A tyrosine on a helix of the target, the Brachyspira UPF0102 protein BHWA1_02005, lies beside an open strand edge, where both a strand and a helix of a 71-residue minibinder reach it. All structures and binding effects described here are computed, and none is an experimental measurement.

Target sequence: MANKKIIGNLGEDIALEYLEKLGYTLIERNFKGKKTRGEIDLVMTKGVVIVFIEVKYRRQGSFGYAACSISDRKKKKLYETAEEYLIEKGLSFNQKCSFGAVLIDDTHYNREISFIEDIFI

Starting binder sequence: QLFNPDDARSITRLREAGDTIYVEVEYLTPDESRILSATLRDGEITVEDPDGVFSDEAKERLRELIRRFAQ

The predicted pose of the binder on its target:
């Protein structure tokens, strides 16, 4: 039986493959902000846009909790951590960025993956 | 009468069950949603636009997307 660390990596691996087929390219996994102490699961790019991604791996039955399952506190932390990312990489705050979430519901018989774009709009 | 997806937030869903792959994109406006979807089964792709609001270009992009998930 896989422990929580292995299960967390499985969700990120599934999300990465899915996003790559949607045309996104990986920049970095598991960025940790030293100042904010926040984390970004996947940092991706599509065209000139850097996309900061939160990944959730859930049972069937969490379907329909898309952006509303990410609290305002979590959204604020993600935004602050993304700002720290830009500073650390020497990128301008004018860098085109967006935020998204990937939700994965796995059951014995099927898999459902949802990608919610622009979770702050 | 065509829906303009550039003005909408979107959710893309992939569902895999048996030999069937289903992809949908739900476009959300303040008042409603519009869904464009495709199903791949037995090598055949069926696109559904029940409100008839998506362009042929949008439908073809969805066909190409679902083919990528079949590879």
């Amino acid at each position: 039986m896989a422990n929580k660390k292995i299960i967390g990596n499985l969700g990120e691996d599934i999300a990465l493959e899915y996003l790559e087929k949607l045309g996104y390219t990986l920049i970095e996994r598991n960025f940790k902000g030293k100042k904010t102490r926040g984390e970004i699961d996947l940092v991706m790019t599509k065209g000139v846009v850097i996309v900061f991604i939160e990944v959730k791996y859930r049972r069937q039955g969490s379907f329909g909790y898309a952006a509303c399952s990410i609290s305002d506190r979590k959204k604020k932390k993600l935004y602050e951590t993304a700002e720290e990312y830009l500073i650390e990489k020497g990128l301008s705050f004018n860098q085109k960025c967006s935020f998204g979430a990937v939700l994965i519901d796995d059951t014995h018989y099927n898999r459902e993956i949802s990608f919610i774009e622009d979770i702050f709009i | 009468q065509l829906f303009n997806p550039d003005d909408a937030r979107s959710i893309t869903r992939l569902r895999e069950a048996g030999d069937t792959i289903y992809v949908e994109v739900e476009y959300l406006t303040p008042d409603e949603s519009r869904i464009l979807s495709a199903t791949l089964r037995d090598g055949e792709i069926t696109v559904e636009d029940p409100d008839g609001v998506f362009s042929d270009e949008a439908k073809e992009r969805l066909r190409e997307l679902i083919r990528r998930f079949a590879q």

The binder's first strand pairs with the target's edge through backbone hydrogen bonds to target Arg111, Ile113, Phe115 and Glu117. The binder's helix rests against the tyrosine, target Tyr18, and its neighbours Lys21 and Leu22. Each mutant is compared with the reference, the best design so far, which at first is the starting binder.

## Glu16 to Asp

Binder Glu16, whose backbone pairs with target Arg111, is shortened to Asp. Predicted affinity is about the same, and the mutation is not kept. Asp makes the same backbone hydrogen bond, which should depend little on side-chain length.

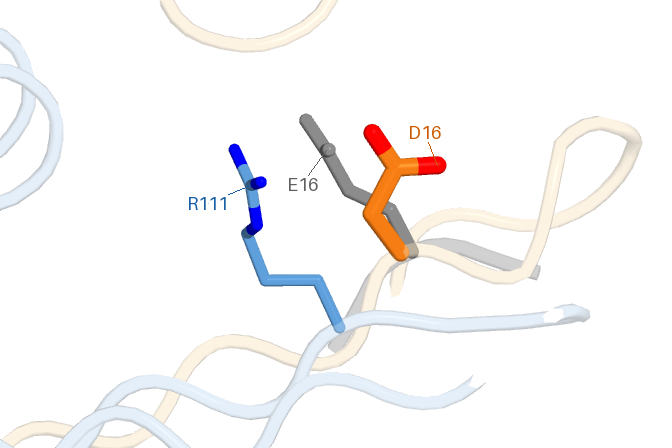
Glu16 to Asp beside target Arg111, with the old side chain gray, the new one orange and the target's residues blue. Dashes in these pictures mark polar contacts in a single prediction; the description keeps to bonds found in a majority of the models.

## Ser10 to Met and Glu57 to Ala

Binder Ser10, which hydrogen bonds to target Glu117 through both backbone and side chain, becomes Met. Glu57, a binder helix residue with no lasting target contact, becomes Ala. Predicted binding is essentially unchanged, so the reference stands. Met10 keeps the backbone bond and lies against Glu117, perhaps making up for the lost side-chain bond, while Ala57 stays clear of the target.

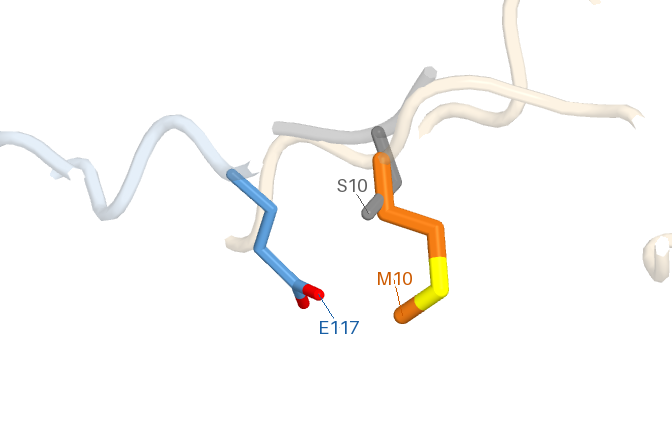
Ser10 to Met beside target Glu117.

## Leu14 to Tyr

Binder Leu14, which touches target Tyr18 and Ile113 and pairs with the Ile113 backbone, changes to Tyr. The mutant is predicted to bind about as tightly as the reference and is set aside. Tyr preserves these contacts, although binder Arg13 no longer touches target Ser114. This strand position seems to have room for a ring without profiting from it.

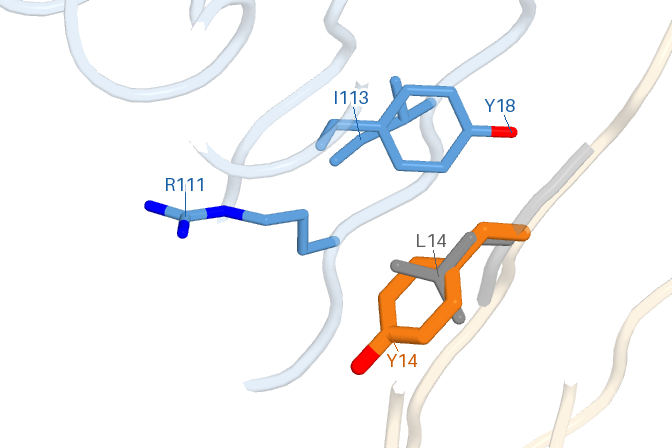
Leu14 to Tyr with target Tyr18, Arg111 and Ile113.

## Phe69 to Trp

On the binder's helix, Phe69 sits against target Tyr18, Lys21 and Leu22, and here it is enlarged to Trp. Predicted affinity is far lower, and Phe stays. Trp still reaches Lys21 and Leu22 but loses Tyr18, suggesting that the double ring cannot settle where the smaller one fits.

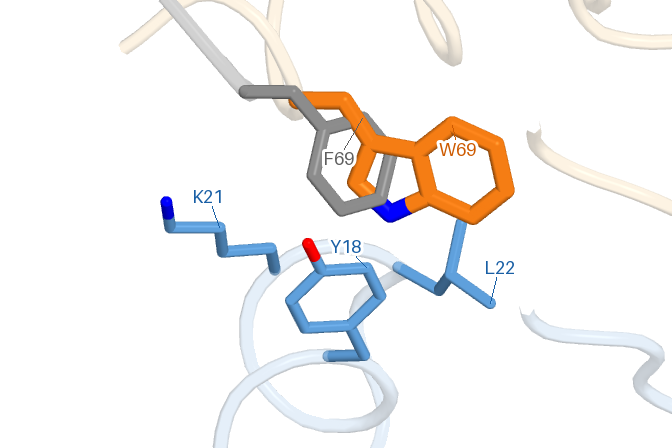
Phe69 to Trp with target Tyr18, Lys21 and Leu22.

## Ile11 to Val

Ile11 of the binder's strand, in contact with target Ile116, is trimmed to Val. Modelled binding hardly changes, and Ile is retained. Val still meets Ile116, though binder Phe69 loses touch with target Leu22. Both side chains are branched, nonpolar and suited to strands, which may explain their equivalence.

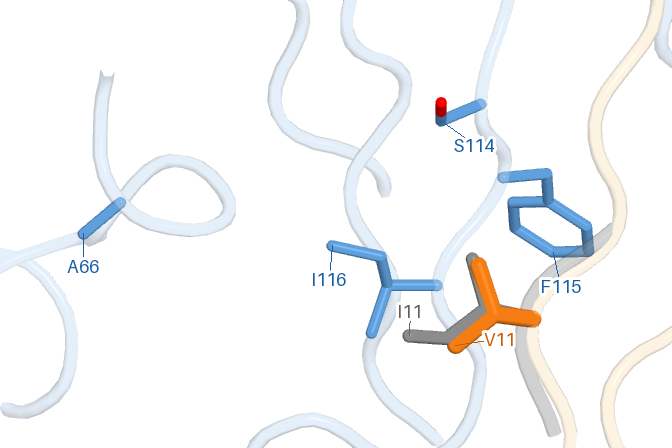
Ile11 to Val with target Ala66, Ser114, Phe115 and Ile116.

## Arg13 to Ile

Binder Arg13, which lies against target Ser114 midway along the paired strand, becomes Ile. This mutant is predicted to bind far more weakly and is dropped. It has no reliable placement on the target, so contacts cannot explain the loss. A long, flexible polar side chain may suit this spot better than a branched nonpolar one.

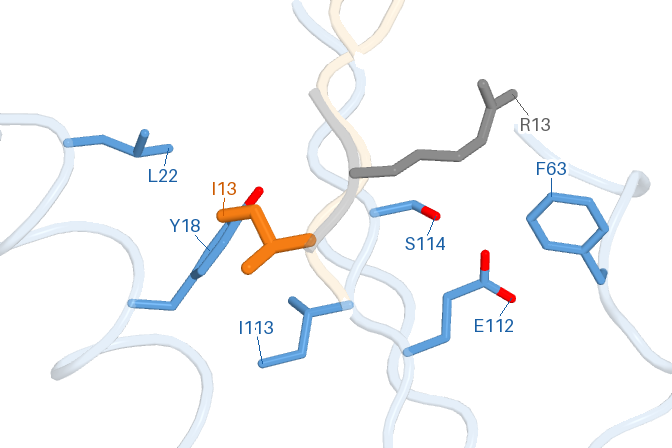
Arg13 to Ile, overlaid on the reference pose, with target residues including Glu112, Ile113 and Ser114.

## Ser10 to Lys

Binder Ser10, with its backbone and side-chain hydrogen bonds to target Glu117, now changes to Lys. Predicted affinity is higher, and the mutant becomes the reference. Lys keeps the backbone bond, lies along Glu117 and forms a salt bridge with it. Since Met also touches Glu117 without an evident gain, the positive charge is the likely source of the improvement.

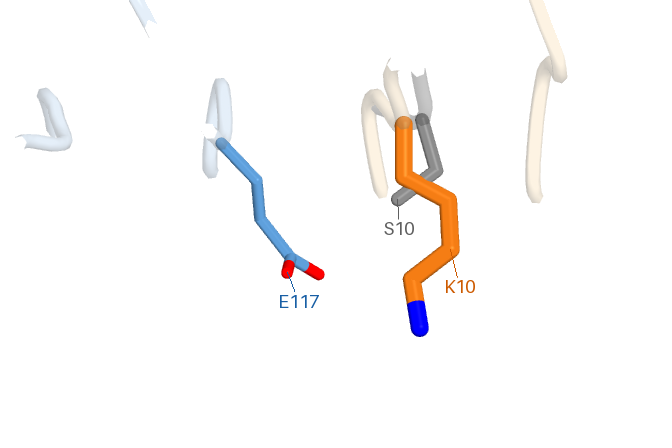
Ser10 to Lys beside target Glu117.

## Leu62 to Ile

Leu62, on the binder's helix and without a persistent target contact, is exchanged for Ile. Predicted affinity stays level, and the reference is unchanged. Ile does not engage the target either, as might be expected of a conservative swap outside the interface.

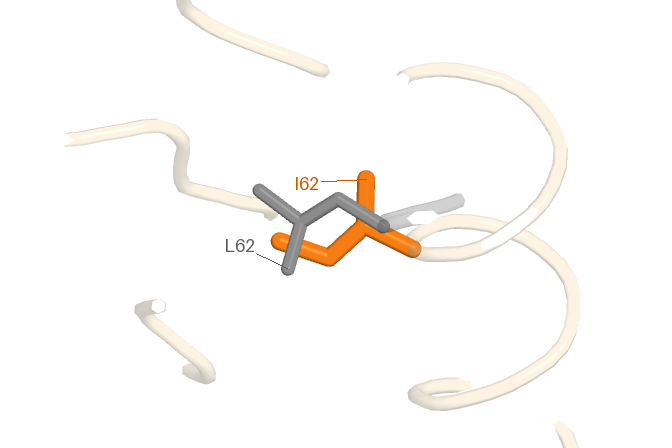
Leu62 to Ile, with no target residue near enough to draw.

## Glu16 to Leu and Leu28 to Ile

Binder Glu16, which meets target Arg111 only through the backbone, becomes Leu. Leu28, on the binder's second strand with no regular target contact, becomes Ile. The double mutant is predicted to bind more tightly, and both mutations are carried forward. Leu16 retains the backbone bond and adds packing against Arg111, plausibly along the hydrocarbon part of that side chain. Ile28 gains no contact, so Leu16 is the likelier cause, but neither mutation is tested alone.

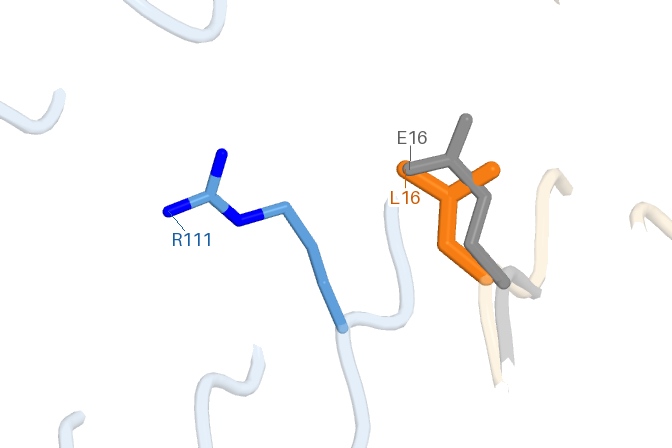
Glu16 to Leu beside target Arg111.

## Arg9 to Val and Phe69 to Tyr

In the current reference, binder Arg9 hydrogen bonds to the backbone of target Glu117 and Asp118, while binder Phe69 touches target Tyr18 and Lys21. They become Val and Tyr, respectively. Predicted affinity is much lower, and neither mutation is kept. No dependable bound arrangement emerges. Val cannot make the arginine's side-chain bonds, and the Tyr hydroxyl may be hard to accommodate, but the two effects cannot be separated.

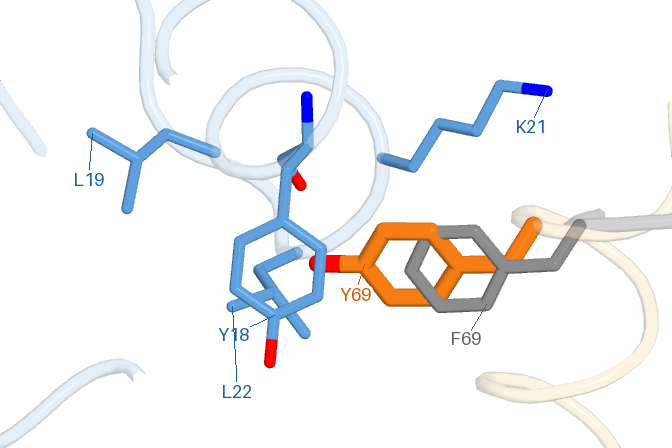
Phe69 to Tyr, overlaid on the reference pose, with target Tyr18, Leu19, Lys21 and Leu22.

## Phe69 to Arg

Binder Phe69, resting on target Tyr18 and Lys21, is changed on its own to Arg. The mutant is predicted to bind far more weakly and is discarded. Its position on the target is uncertain, but a positive charge probably suits a largely nonpolar patch beside Lys21 poorly. Together with the Trp result, this suggests that both shape and chemistry matter here.

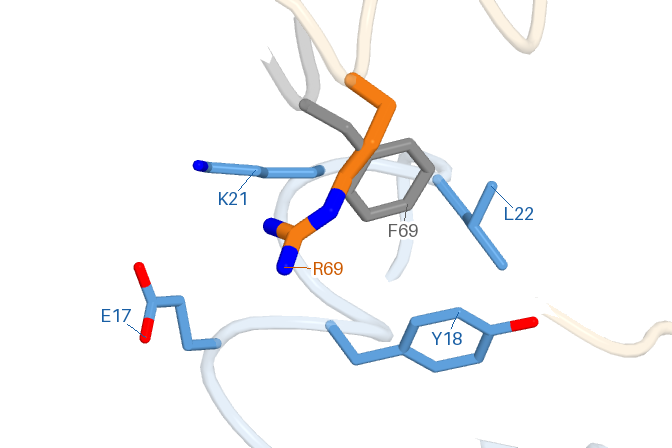
Phe69 to Arg with target Glu17, Tyr18, Lys21 and Leu22.

## Lys10 to Val and Leu16 to Asn

Binder Lys10, the salt-bridge partner of target Glu117, becomes Val, and binder Leu16, which leans on target Arg111, becomes Asn. Predicted affinity is lower, so the reference holds. Both backbone bonds survive, but the side-chain contacts with Glu117 and Arg111 disappear. Val10 touches target Ile119 instead, and binder Arg9 trades its bond to the target Asp118 backbone for a salt bridge with that residue. These and other new contacts apparently fail to compensate, though each mutation's share of the loss is unknown.

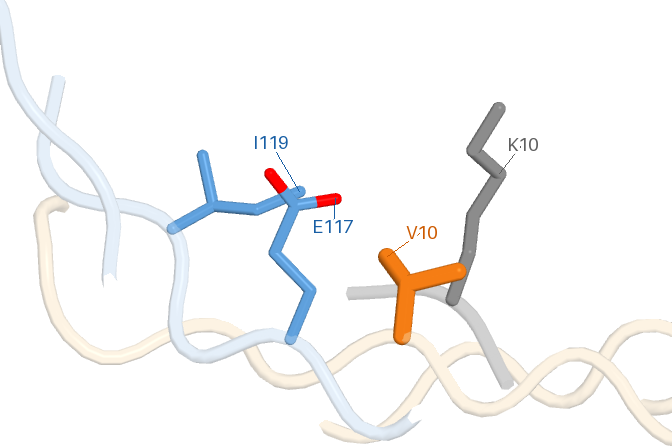
Lys10 to Val with target Glu117 and Ile119.

## Leu65 to Trp

Leu65 of the binder's helix, which touches target Leu22, is replaced by Trp. Binding is predicted to be far weaker, and Leu remains. The mutant cannot be placed on the target with confidence. One plausible reading is that the bulky ring crowds the junction between the two helices.

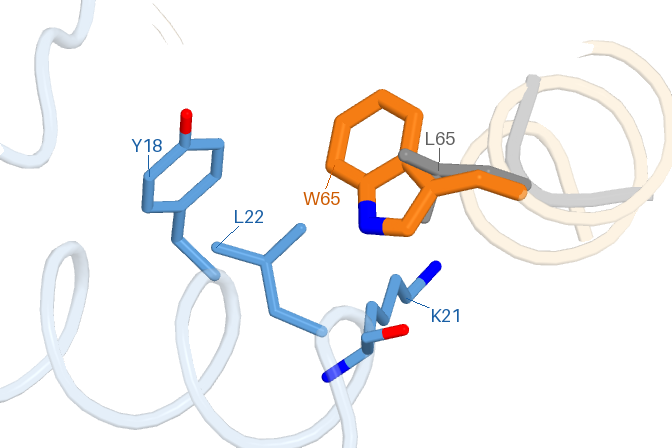
Leu65 to Trp, overlaid on the reference pose, with target Tyr18, Lys21 and Leu22.

## Ala58 to Leu

Ala58, a binder helix residue with no sustained target contact, is enlarged to Leu. The mutant is predicted to bind more tightly and takes over as the reference. Leu58 makes no stable target contact itself, but binder Phe69 regains its contact with target Leu22. The effect appears indirect, perhaps through better seating of the helix, and the contacts do not establish its cause.

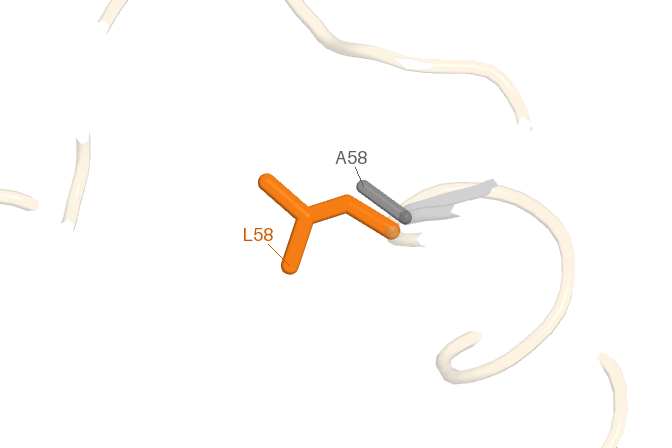
Ala58 to Leu, with no target residue near enough to draw.

## Thr12 to Leu and Leu14 to His

Binder Thr12 pairs with target Phe115, touches target Leu22 and hydrogen bonds through its backbone to target Tyr18. It becomes Leu, while binder Leu14, which touches Tyr18 and pairs with target Ile113, becomes His. Predicted affinity is far lower, and the pair is rejected. His14 keeps the contacts of its predecessor, but position 12 loses the bond to Tyr18, and binder Arg68 loses its hydrogen bonds to target Lys21. Either mutation could be disturbing the fit against the target's helix.

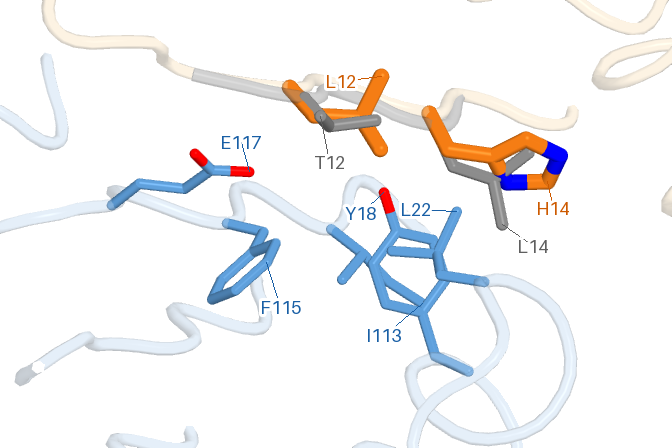
Thr12 to Leu and Leu14 to His with target Tyr18, Leu22, Ile113, Phe115 and Glu117.

## Thr12 to Leu

Binder Thr12, in contact with target Tyr18, Leu22 and Phe115, now becomes Leu alone. This mutant is also predicted to bind far more weakly, and Thr is retained. The binder slips by two residues along the target's edge: Leu12 pairs with target Glu117 instead of Phe115, and binder Lys10 with target Ile119. Position 12 now rests on Phe115 and loses Tyr18 and Leu22. Leu is probably too large for the original niche. It could account for the preceding loss by itself, which leaves the effect of His14 unresolved.

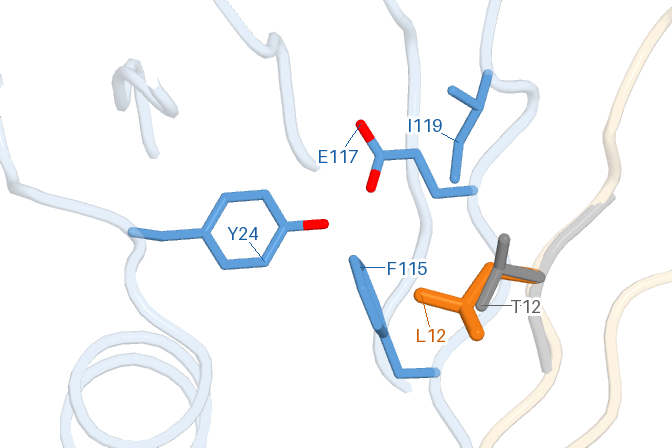
Thr12 to Leu, with the old binder overlaid on the new pose, beside target Tyr24, Phe115, Glu117 and Ile119.

## What the target wants from a binder

The best design carries Ser10 to Lys, Glu16 to Leu, Leu28 to Ile and Ala58 to Leu. It is predicted to bind far more tightly than the starting binder, with a confidently modelled interface.

Final binder sequence: QLFNPDDARKITRLRLAGDTIYVEVEYITPDESRILSATLRDGEITVEDPDGVFSDELKERLRELIRRFAQ

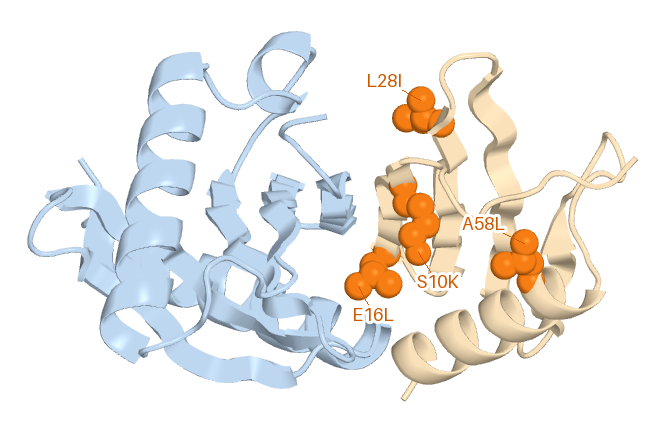
The final complex, with the target pale blue, the binder pale orange and the side chains that differ from the start as orange spheres.

The predictions favor a binder strand that pairs with the target's edge through positions 10, 12, 14 and 16. They favor Lys at 10, facing target Glu117, compact Thr at 12, and probably a nonpolar side chain at 16 against target Arg111. Position 14 accepts Leu or Tyr, and position 11 Ile or Val. Binder Arg13 is best retained, while Arg9 bonds to the target's backbone and Arg15 forms a salt bridge with target Glu112, although neither of these two is tested alone.

On the binder's helix, the predictions favor Leu65 and Phe69 against the patch formed by target Tyr18, Lys21 and Leu22, with Leu at 58 helping indirectly. They disfavor Trp at 65 or 69, Arg at 69, Ile at 13 and Leu at 12.